# Fitting a two-helix minibinder to trafficking protein particle complex subunit 6B

A tyrosine stands near one end of a mostly helical site on trafficking protein particle complex subunit 6B, offering a binder both a ring to lean against and a hydroxyl for hydrogen bonding. Here, an arthropod version of this protein was the target for a 68-residue minibinder. All structures and all verdicts on binding came from computation, and none were measured.

Target sequence: MSEEIVFDCLHAEIVNYCLYGNKENDFSTLEYIGFTTGYRLIERMTRDVPRFKDELETIKFICTDFWTSIYKKQVDNLRTNNQGMYVVQDKAFRFLTRITPGEKQLEHAPKFVAFTCGLVRGALSNLGINSSVTAEVQCIPACKFHIEVSRA

Starting binder: MDEKKEIKEEIKELMKEARNLIREVRRRRRNRRRSGGSSEEDIKEDIKIIIKALLLFLEIFILSKRIA

The two are predicted to dock like this:
Amino acid sequence: MSEEIVFDCLHAEIVNYCLYGNKENDFSTLEYIGFTTGYRLIERMTRDVPRFKDELETIKFICTDFWTSIYKKQVDNLRTNNQGMYVVQDKAFRFLTRITPGEKQLEHAPKFVAFTCGLVRGALSNLGINSSVTAEVQCIPACKFHIEVSRA
Amino acid sequence: MDEKKEIKEEIKELMKEARNLIREVRRRRRNRRRSGGSSEEDIKEDIKIIIKALLLFLEIFILSKRIA
């Protein structure tokens, strides 16, 4: 079994734990697990890396090196309004690829992207950037992550 | 010396350990359901175990890049 398939299964187990176990739809616990994991992972990845030049370079690191460490690819598109809002797009987002496309399946998309919202927020927090991260899914398996940096 | 082979064996052991930690969380939850529920301390401990399993698995990704 490939490492990627095992990771997909681990994510599914965590989603089931948080959303169908103790309290139904406990998205805050799911995002917390993501936050802590992302915080620790970026700390490990940037231990010997020089400080990033600015906020944009930090976001670019998330889109390249950080994304590759987790999802084995870079994000497909990065857009910004240059005022603290970033939109990061993955056209074939890993945790949405096993879901059958359809209008009713879109209602279930939030549970499969919440962990990653936490990952990104946690990674940015470790790098000194406070953010709010939300996900937008219009057409499975594509996902857009909206990153709003505080006090930018 | 076959460093690639040693790293592959370590990856297999880390994957086994990470999966065992998740099984432990499921077992702990199952036992609490039979005993009448979960305390907040039990849930907090489960979350710590889950995060440890995730970090072990992401270490596997890092090791895998070294032998690619």

That tyrosine is the target's Y17. From there, the binder's second helix ran along a greasy strip formed by the target's I33, I14, L10 and F7, bordered by the charged E3, R40 and R44. The first helix lay alongside, reaching the target's E13. Each round changed the binder, starting from the best design so far, called the current lead.

## Round 1: I22T and I60V

Together, I22T and I60V ranked better than the starting design. In the first helix, I22 had rested against the target's L10 and E13, which the smaller, more polar threonine only grazed. In the second, valine kept isoleucine's contact with the target's E3. These contacts do not explain the gain, and neither change can be credited alone. Both were carried forward.

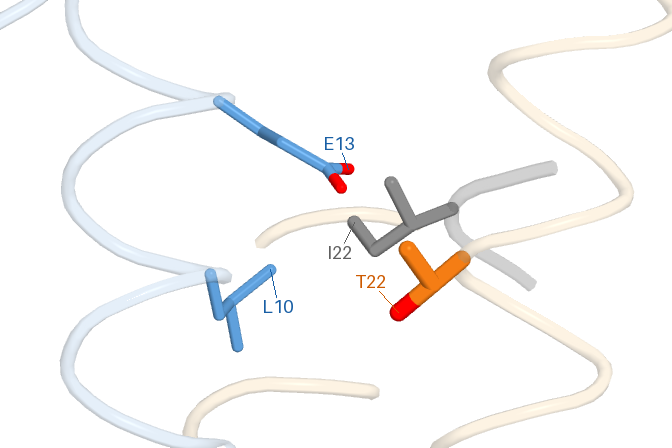
I22T beside the target's L10 and E13, with the old side chain in gray, the new one in orange and target residues in blue. Throughout, dashed lines are the polar contacts of just the one model drawn; the description keeps to bonds found in a majority of the models.

## Round 2: V60Y

V60Y was predicted to be harmful. Tyrosine stayed against the target's E3 and added a hydrogen bond to it, but binder S38 lost its hydrogen bond to the target's N22, and binder I62 left the target's R44. Making room for the ring may have cost more than the new bond returned. Valine stayed.

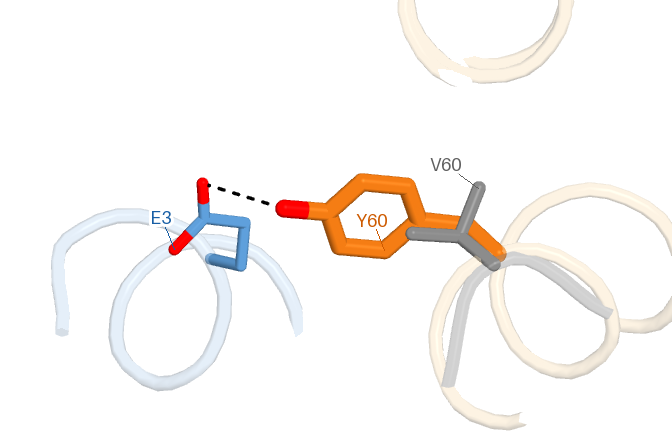
V60Y with the target's E3.

## Round 3: F61P

F61P was predicted to be harmless, ranking about level with the current lead. Late in the second helix, phenylalanine had touched the target's E3, F7 and K72, whereas proline reached only S69. Binder V60 also lost the target's E3. Proline tends to disrupt helices, and the contacts leave this tolerance unexplained. The change was not adopted.

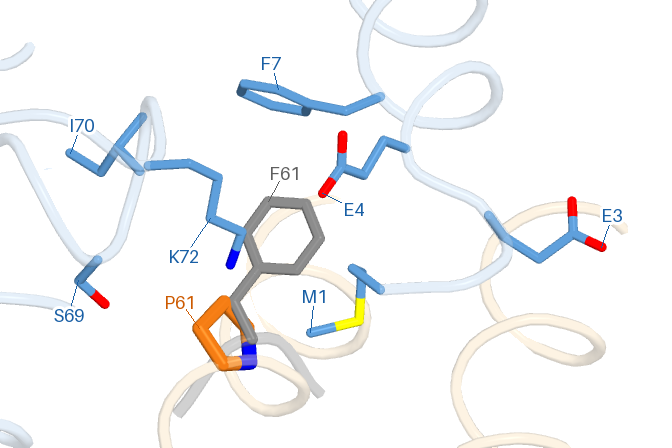
F61P among target residues including E3, F7, S69 and K72.

## Round 4: I51M

I51M ranked far worse. Methionine kept the second helix's contacts with the target's I33 and T36 and extended to T37, while binder I47 lost the target's Y32 and binder L58 traded the target's I70 for T37. A long, flexible chain probably fitted less well here than compact, branched isoleucine, which was retained.

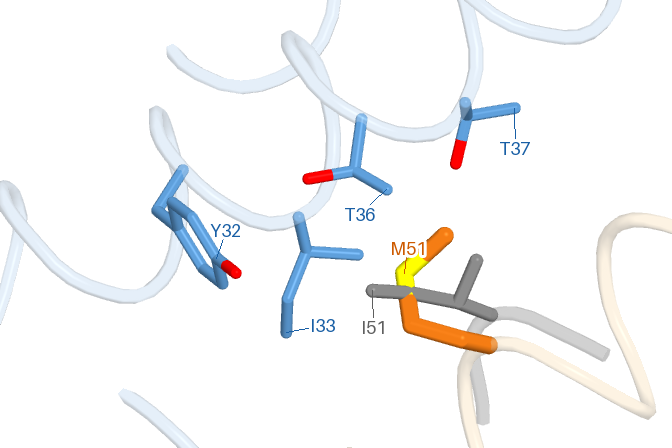
I51M with the target's Y32, I33, T36 and T37.

## Round 5: L55E and I62V

The pairing of L55E and I62V was expected to reduce affinity. L55 had lain against the target's T37 and R40; glutamate formed a salt bridge with R40 but gave up T37. The shorter V62 lost the target's R44 and merely brushed L41. Lost hydrophobic contact may have outweighed the charge pair, though either change could be responsible. Both were dropped.

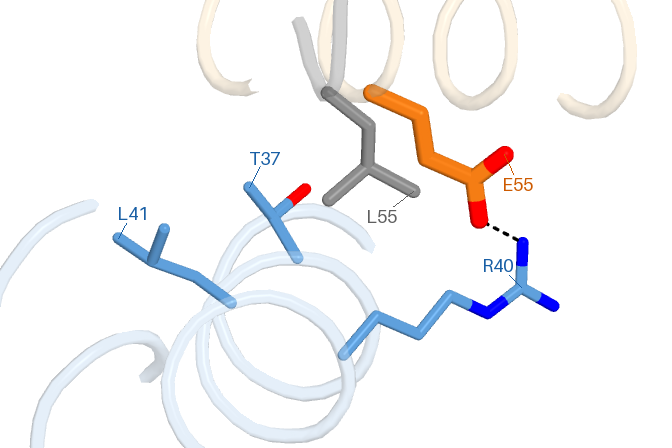
L55E with the target's T37, R40 and L41.

## Round 6: R26H and I62Q

R26H with I62Q left predicted binding essentially unchanged. In the first helix, histidine replaced arginine's salt bridge to the target's E13 with a hydrogen bond. Glutamine left the target's R44 and made only glancing contact with S69. Both positions seem to have some latitude, unless opposing effects cancelled. The current lead stood.

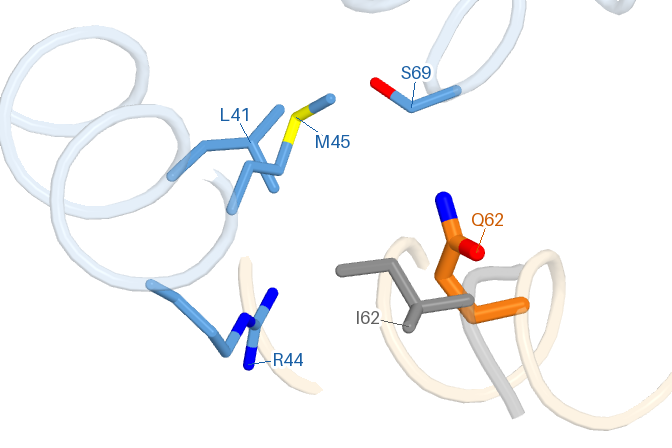
I62Q with the target's L41, R44, M45 and S69.

## Round 7: S64K

S64K was predicted to stabilize the complex. Near the end of the second helix, serine had only skimmed the target's E3 in the current lead. Lysine lay along E3 and formed salt bridges with both E3 and E4, while binder L54 gained the target's F7. A long, positive side chain plausibly suits this acidic corner. K64 joined T22 and V60 in the current lead.

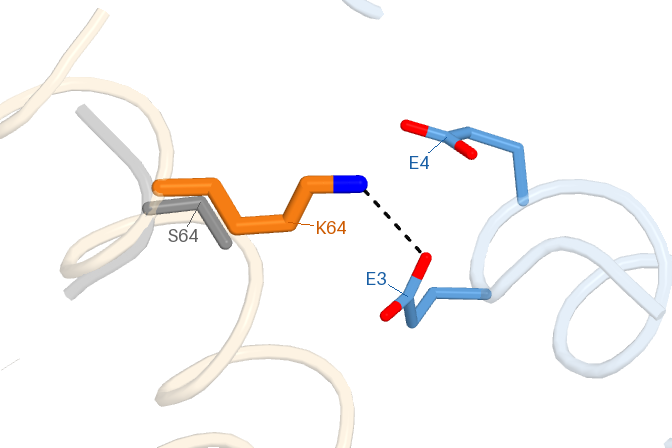
S64K with the target's E3 and E4.

## Round 8: L58H and F61H

The double change L58H and F61H was predicted to bind much more weakly. L58 had nestled among the target's F7, L41 and I70; histidine kept L41 and reached M45 instead of the others. H61 gave up the target's E3, E4 and F7 for S69 and a hydrogen bond to K72. The binder also moved on the target, and its D46 lost the hydrogen bond to Y17. Polar rings probably suit this greasy pocket poorly, although the blame cannot be divided. Neither was kept.

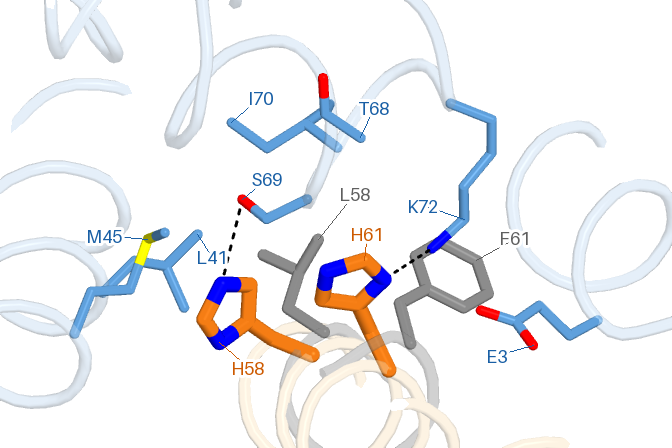
L58H and F61H among target residues including L41, M45, S69, I70 and K72.

## Round 9: L63Y

L63Y ranked far below the current lead. Neither residue at this second-helix position made lasting contact with the target. Elsewhere, binder L54 lost the target's F7 and binder I62 lost R44, though other contacts appeared. The effect was presumably indirect, perhaps through the binder's own fold. Leucine remained.

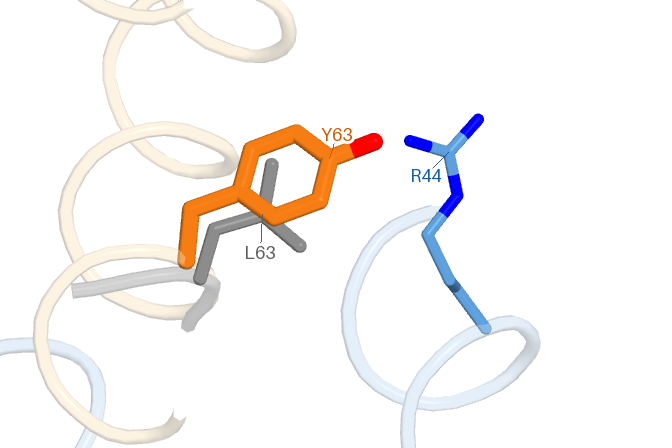
L63Y with the target's R44.

## Round 10: F61Y and I62M

F61Y and I62M together were predicted to be very harmful. Tyrosine retained the target's E3 and K72 and added S69, but lost E4 and F7. Methionine exchanged the target's R44 for L41, and binder L54 also left the target's F7. Poorer coverage of that ring is a possible cause, but this pair could not show which change mattered. It was set aside.

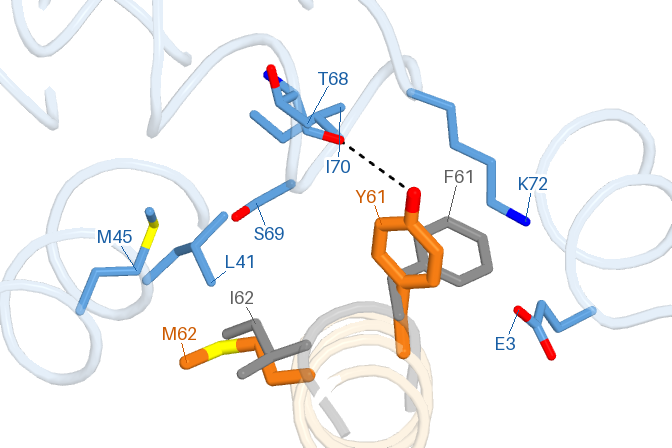
F61Y and I62M among target residues including E3, L41, S69 and K72.

## Round 11: R19G

R19G was predicted to be neutral. Arginine, in the first helix, had hydrogen-bonded to the backbone of the target's M1, whereas glycine made no persistent contact. A bond to a presumably mobile chain end may be worth little. Binder F57 also lost the target's F7 without an evident penalty. With nothing gained, arginine stayed.

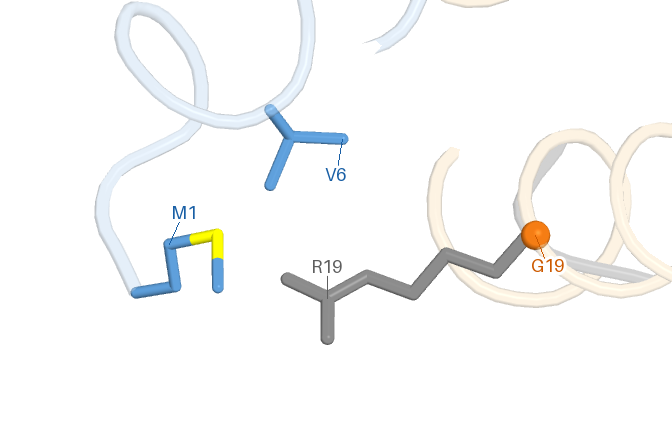
R19G with the target's M1 and V6.

## Round 12: F61Y

On its own, F61Y was predicted to destabilize the complex severely. The ring kept the target's E3 and K72 and gained I70, but again lost E4 and F7. A single added hydroxyl was thus enough for a large drop without I62M, perhaps because it pushed the ring out of its seat. Phenylalanine was retained.

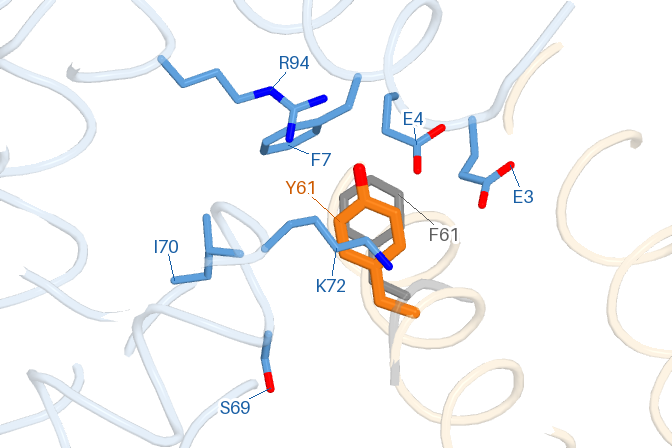
F61Y among target residues including E3, E4, F7, I70 and K72.

## Round 13: I11Y

I11Y was expected to reduce affinity sharply. This first-helix isoleucine had only a fleeting contact with the target's E3, and tyrosine had none that lasted. Along the second helix, L54, L58 and I62 lost the target's F7, I70 and R44, respectively, despite gains nearby. The bulky ring may have disturbed how the binder's helices fit together. The change was discarded.

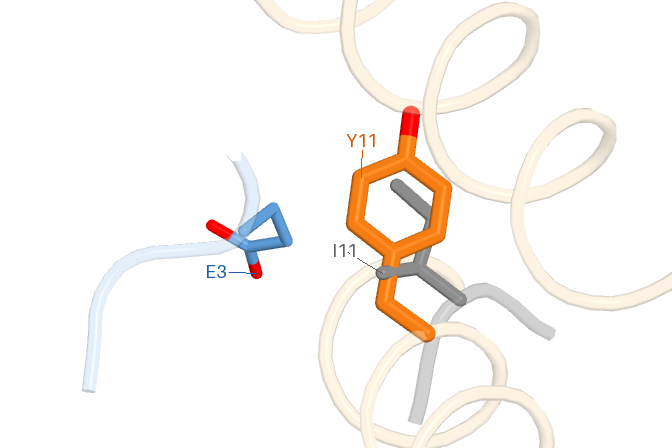
I11Y with the target's E3.

## Round 14: V25L

With V25L, the binder was predicted to bind more tightly. Valine had touched the target's Y17 from the first helix, while leucine only brushed E13. Next door, binder R26 settled against the target's E13 in addition to its salt bridge. Leucine favors helices more than valine does and may have steadied this stretch, but its own contacts do not explain the gain. L25 entered the current lead.

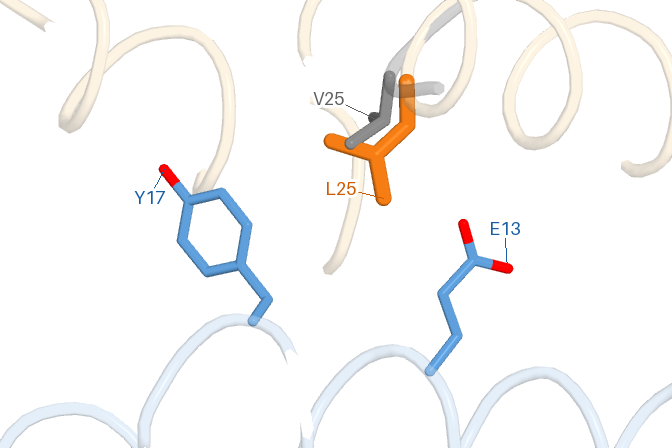
V25L with the target's E13 and Y17.

## Round 15: I50L

I50L ranked far worse. From the second helix, isoleucine had spanned the target's I14, Y17 and I33; leucine missed I33. Binder R29 also traded its hydrogen bond to the target's N16 for a salt bridge with E13. Since the two side chains have the same atoms, the position of the branch probably mattered. Isoleucine stayed.

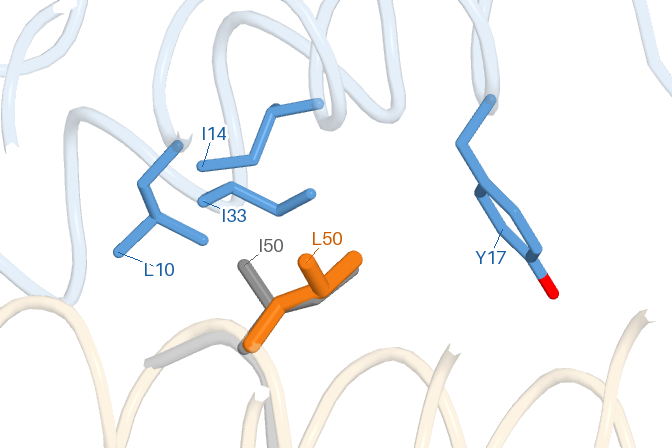
I50L with the target's L10, I14, Y17 and I33.

## Round 16: R19A and I50L

Combining R19A with I50L was predicted to be strongly harmful. Alanine gave up arginine's faint contacts with the target's M1 and V6. Leucine now touched only the target's I14, losing Y17 and I33, and binder R26 lost its salt bridge to the target's E13. I50L is the likelier cause, since it had done similar damage alone and glycine had been tolerated at position 19. Neither change was adopted.

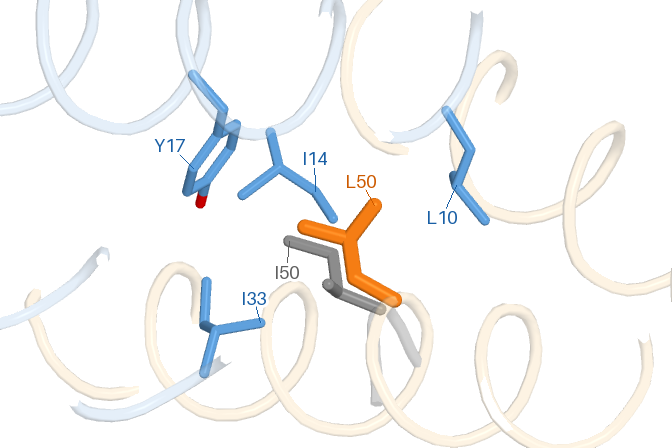
I50L, in the design also carrying R19A, with the target's L10, I14, Y17 and I33.

## Round 17: F61P

Applied to the current lead, F61P ranked far worse. Proline again reached only the target's S69, abandoning E3, E4, F7 and K72. Farther away, binder R29 lost the target's N16 and Y17, and binder I51 lost I33. The same change had been neutral in round 3, before S64K and V25L. Perhaps a disrupted helix cost more with K64 to hold in place, but that is speculation. F61 remained.

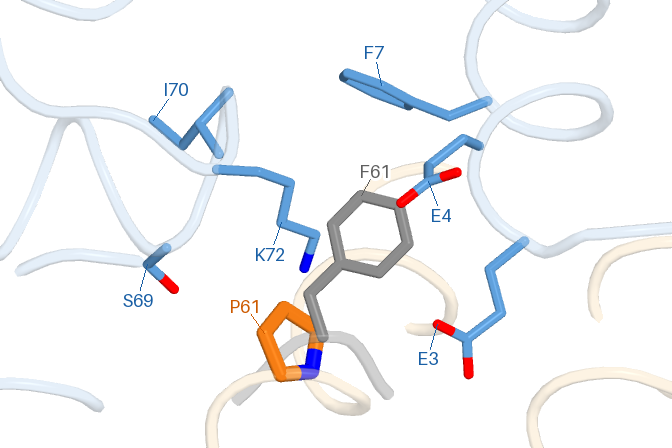
F61P among target residues including E3, E4, F7, S69 and K72.

## Round 18: R26K and F61K

R26K plus F61K was predicted to weaken binding greatly. K26 still lay against the target's E13 but lost the salt bridge. K61 gave up the ring's contacts, including the target's F7, for a salt bridge with E4 and a hydrogen bond to the backbone of I70. Those polar bonds apparently could not make up for the combined losses, and neither change was kept.

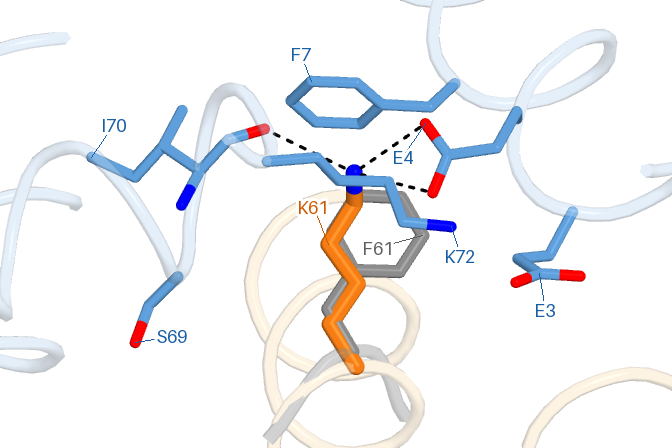
F61K among target residues including E3, E4, F7, I70 and K72.

## Round 19: K16Q

K16Q was predicted to be harmless. Neither lysine nor glutamine at this first-helix position engaged the target consistently, and both are polar and comfortable in a helix, which probably explains the indifference. The current lead was unchanged.

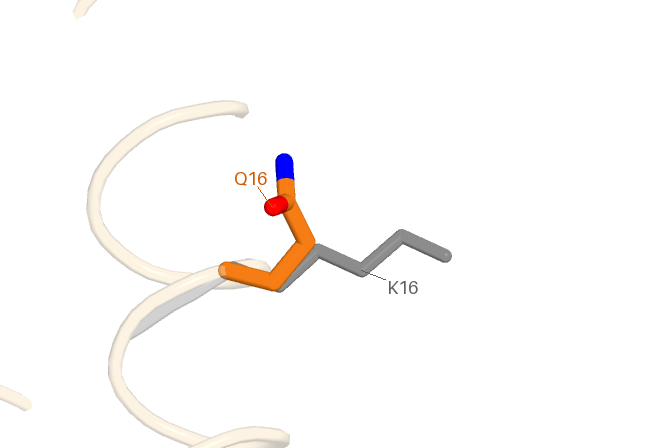
K16Q, with no target residue close enough to be drawn.

## The final design and what the target wants

The best design overall came from round 14 and carried I22T, V25L, I60V and S64K. It ranked far better than the start, and its interface was predicted with confidence.

Final binder: MDEKKEIKEEIKELMKEARNLTRELRRRRRNRRRSGGSSEEDIKEDIKIIIKALLLFLEVFILKKRIA

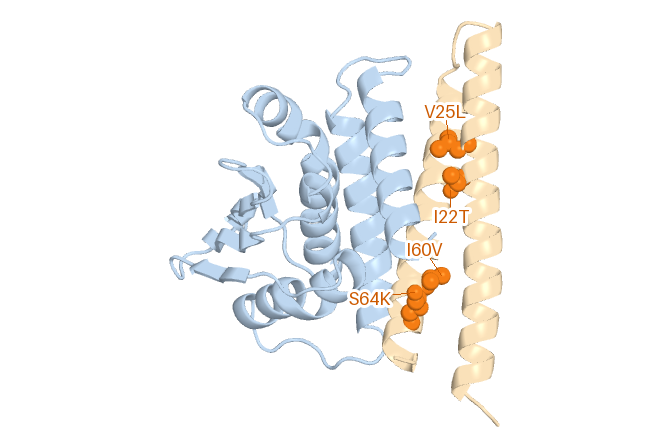
The final complex, with the target in pale blue, the binder in pale orange and side chains that differ from the start as orange spheres.

The predictions favor a hydrophobic face on the binder's second helix, built from I47, I50, I51, L54, L55, F57, L58 and F61. Shape matters as well as greasiness: isoleucine was preferred at 50 and 51, against the target's I33 and its neighbors. In the later designs, phenylalanine was preferred at 61, beside the target's F7, although proline had been tolerated earlier. Binder I47, L54 and F57 were never changed, so their roles rest on modelled contacts alone.

Around that face, the predictions favor lysine at 64 for the target's acidic E3 and E4, with leucine at 25 and the T22 and V60 pair in support. The final model also matched binder R26 with the target's E13, R29 with N16, D46 with Y17 and E59 with R44. Binder positions 16 and 19 looked forgiving.

The predictions argue against tyrosine at 11, 60, 61 or 63, even where the position hardly meets the target. They also discourage trading hydrophobic contact for polar bonds at 55, 58 and 61, though those swaps were mostly tested in pairs.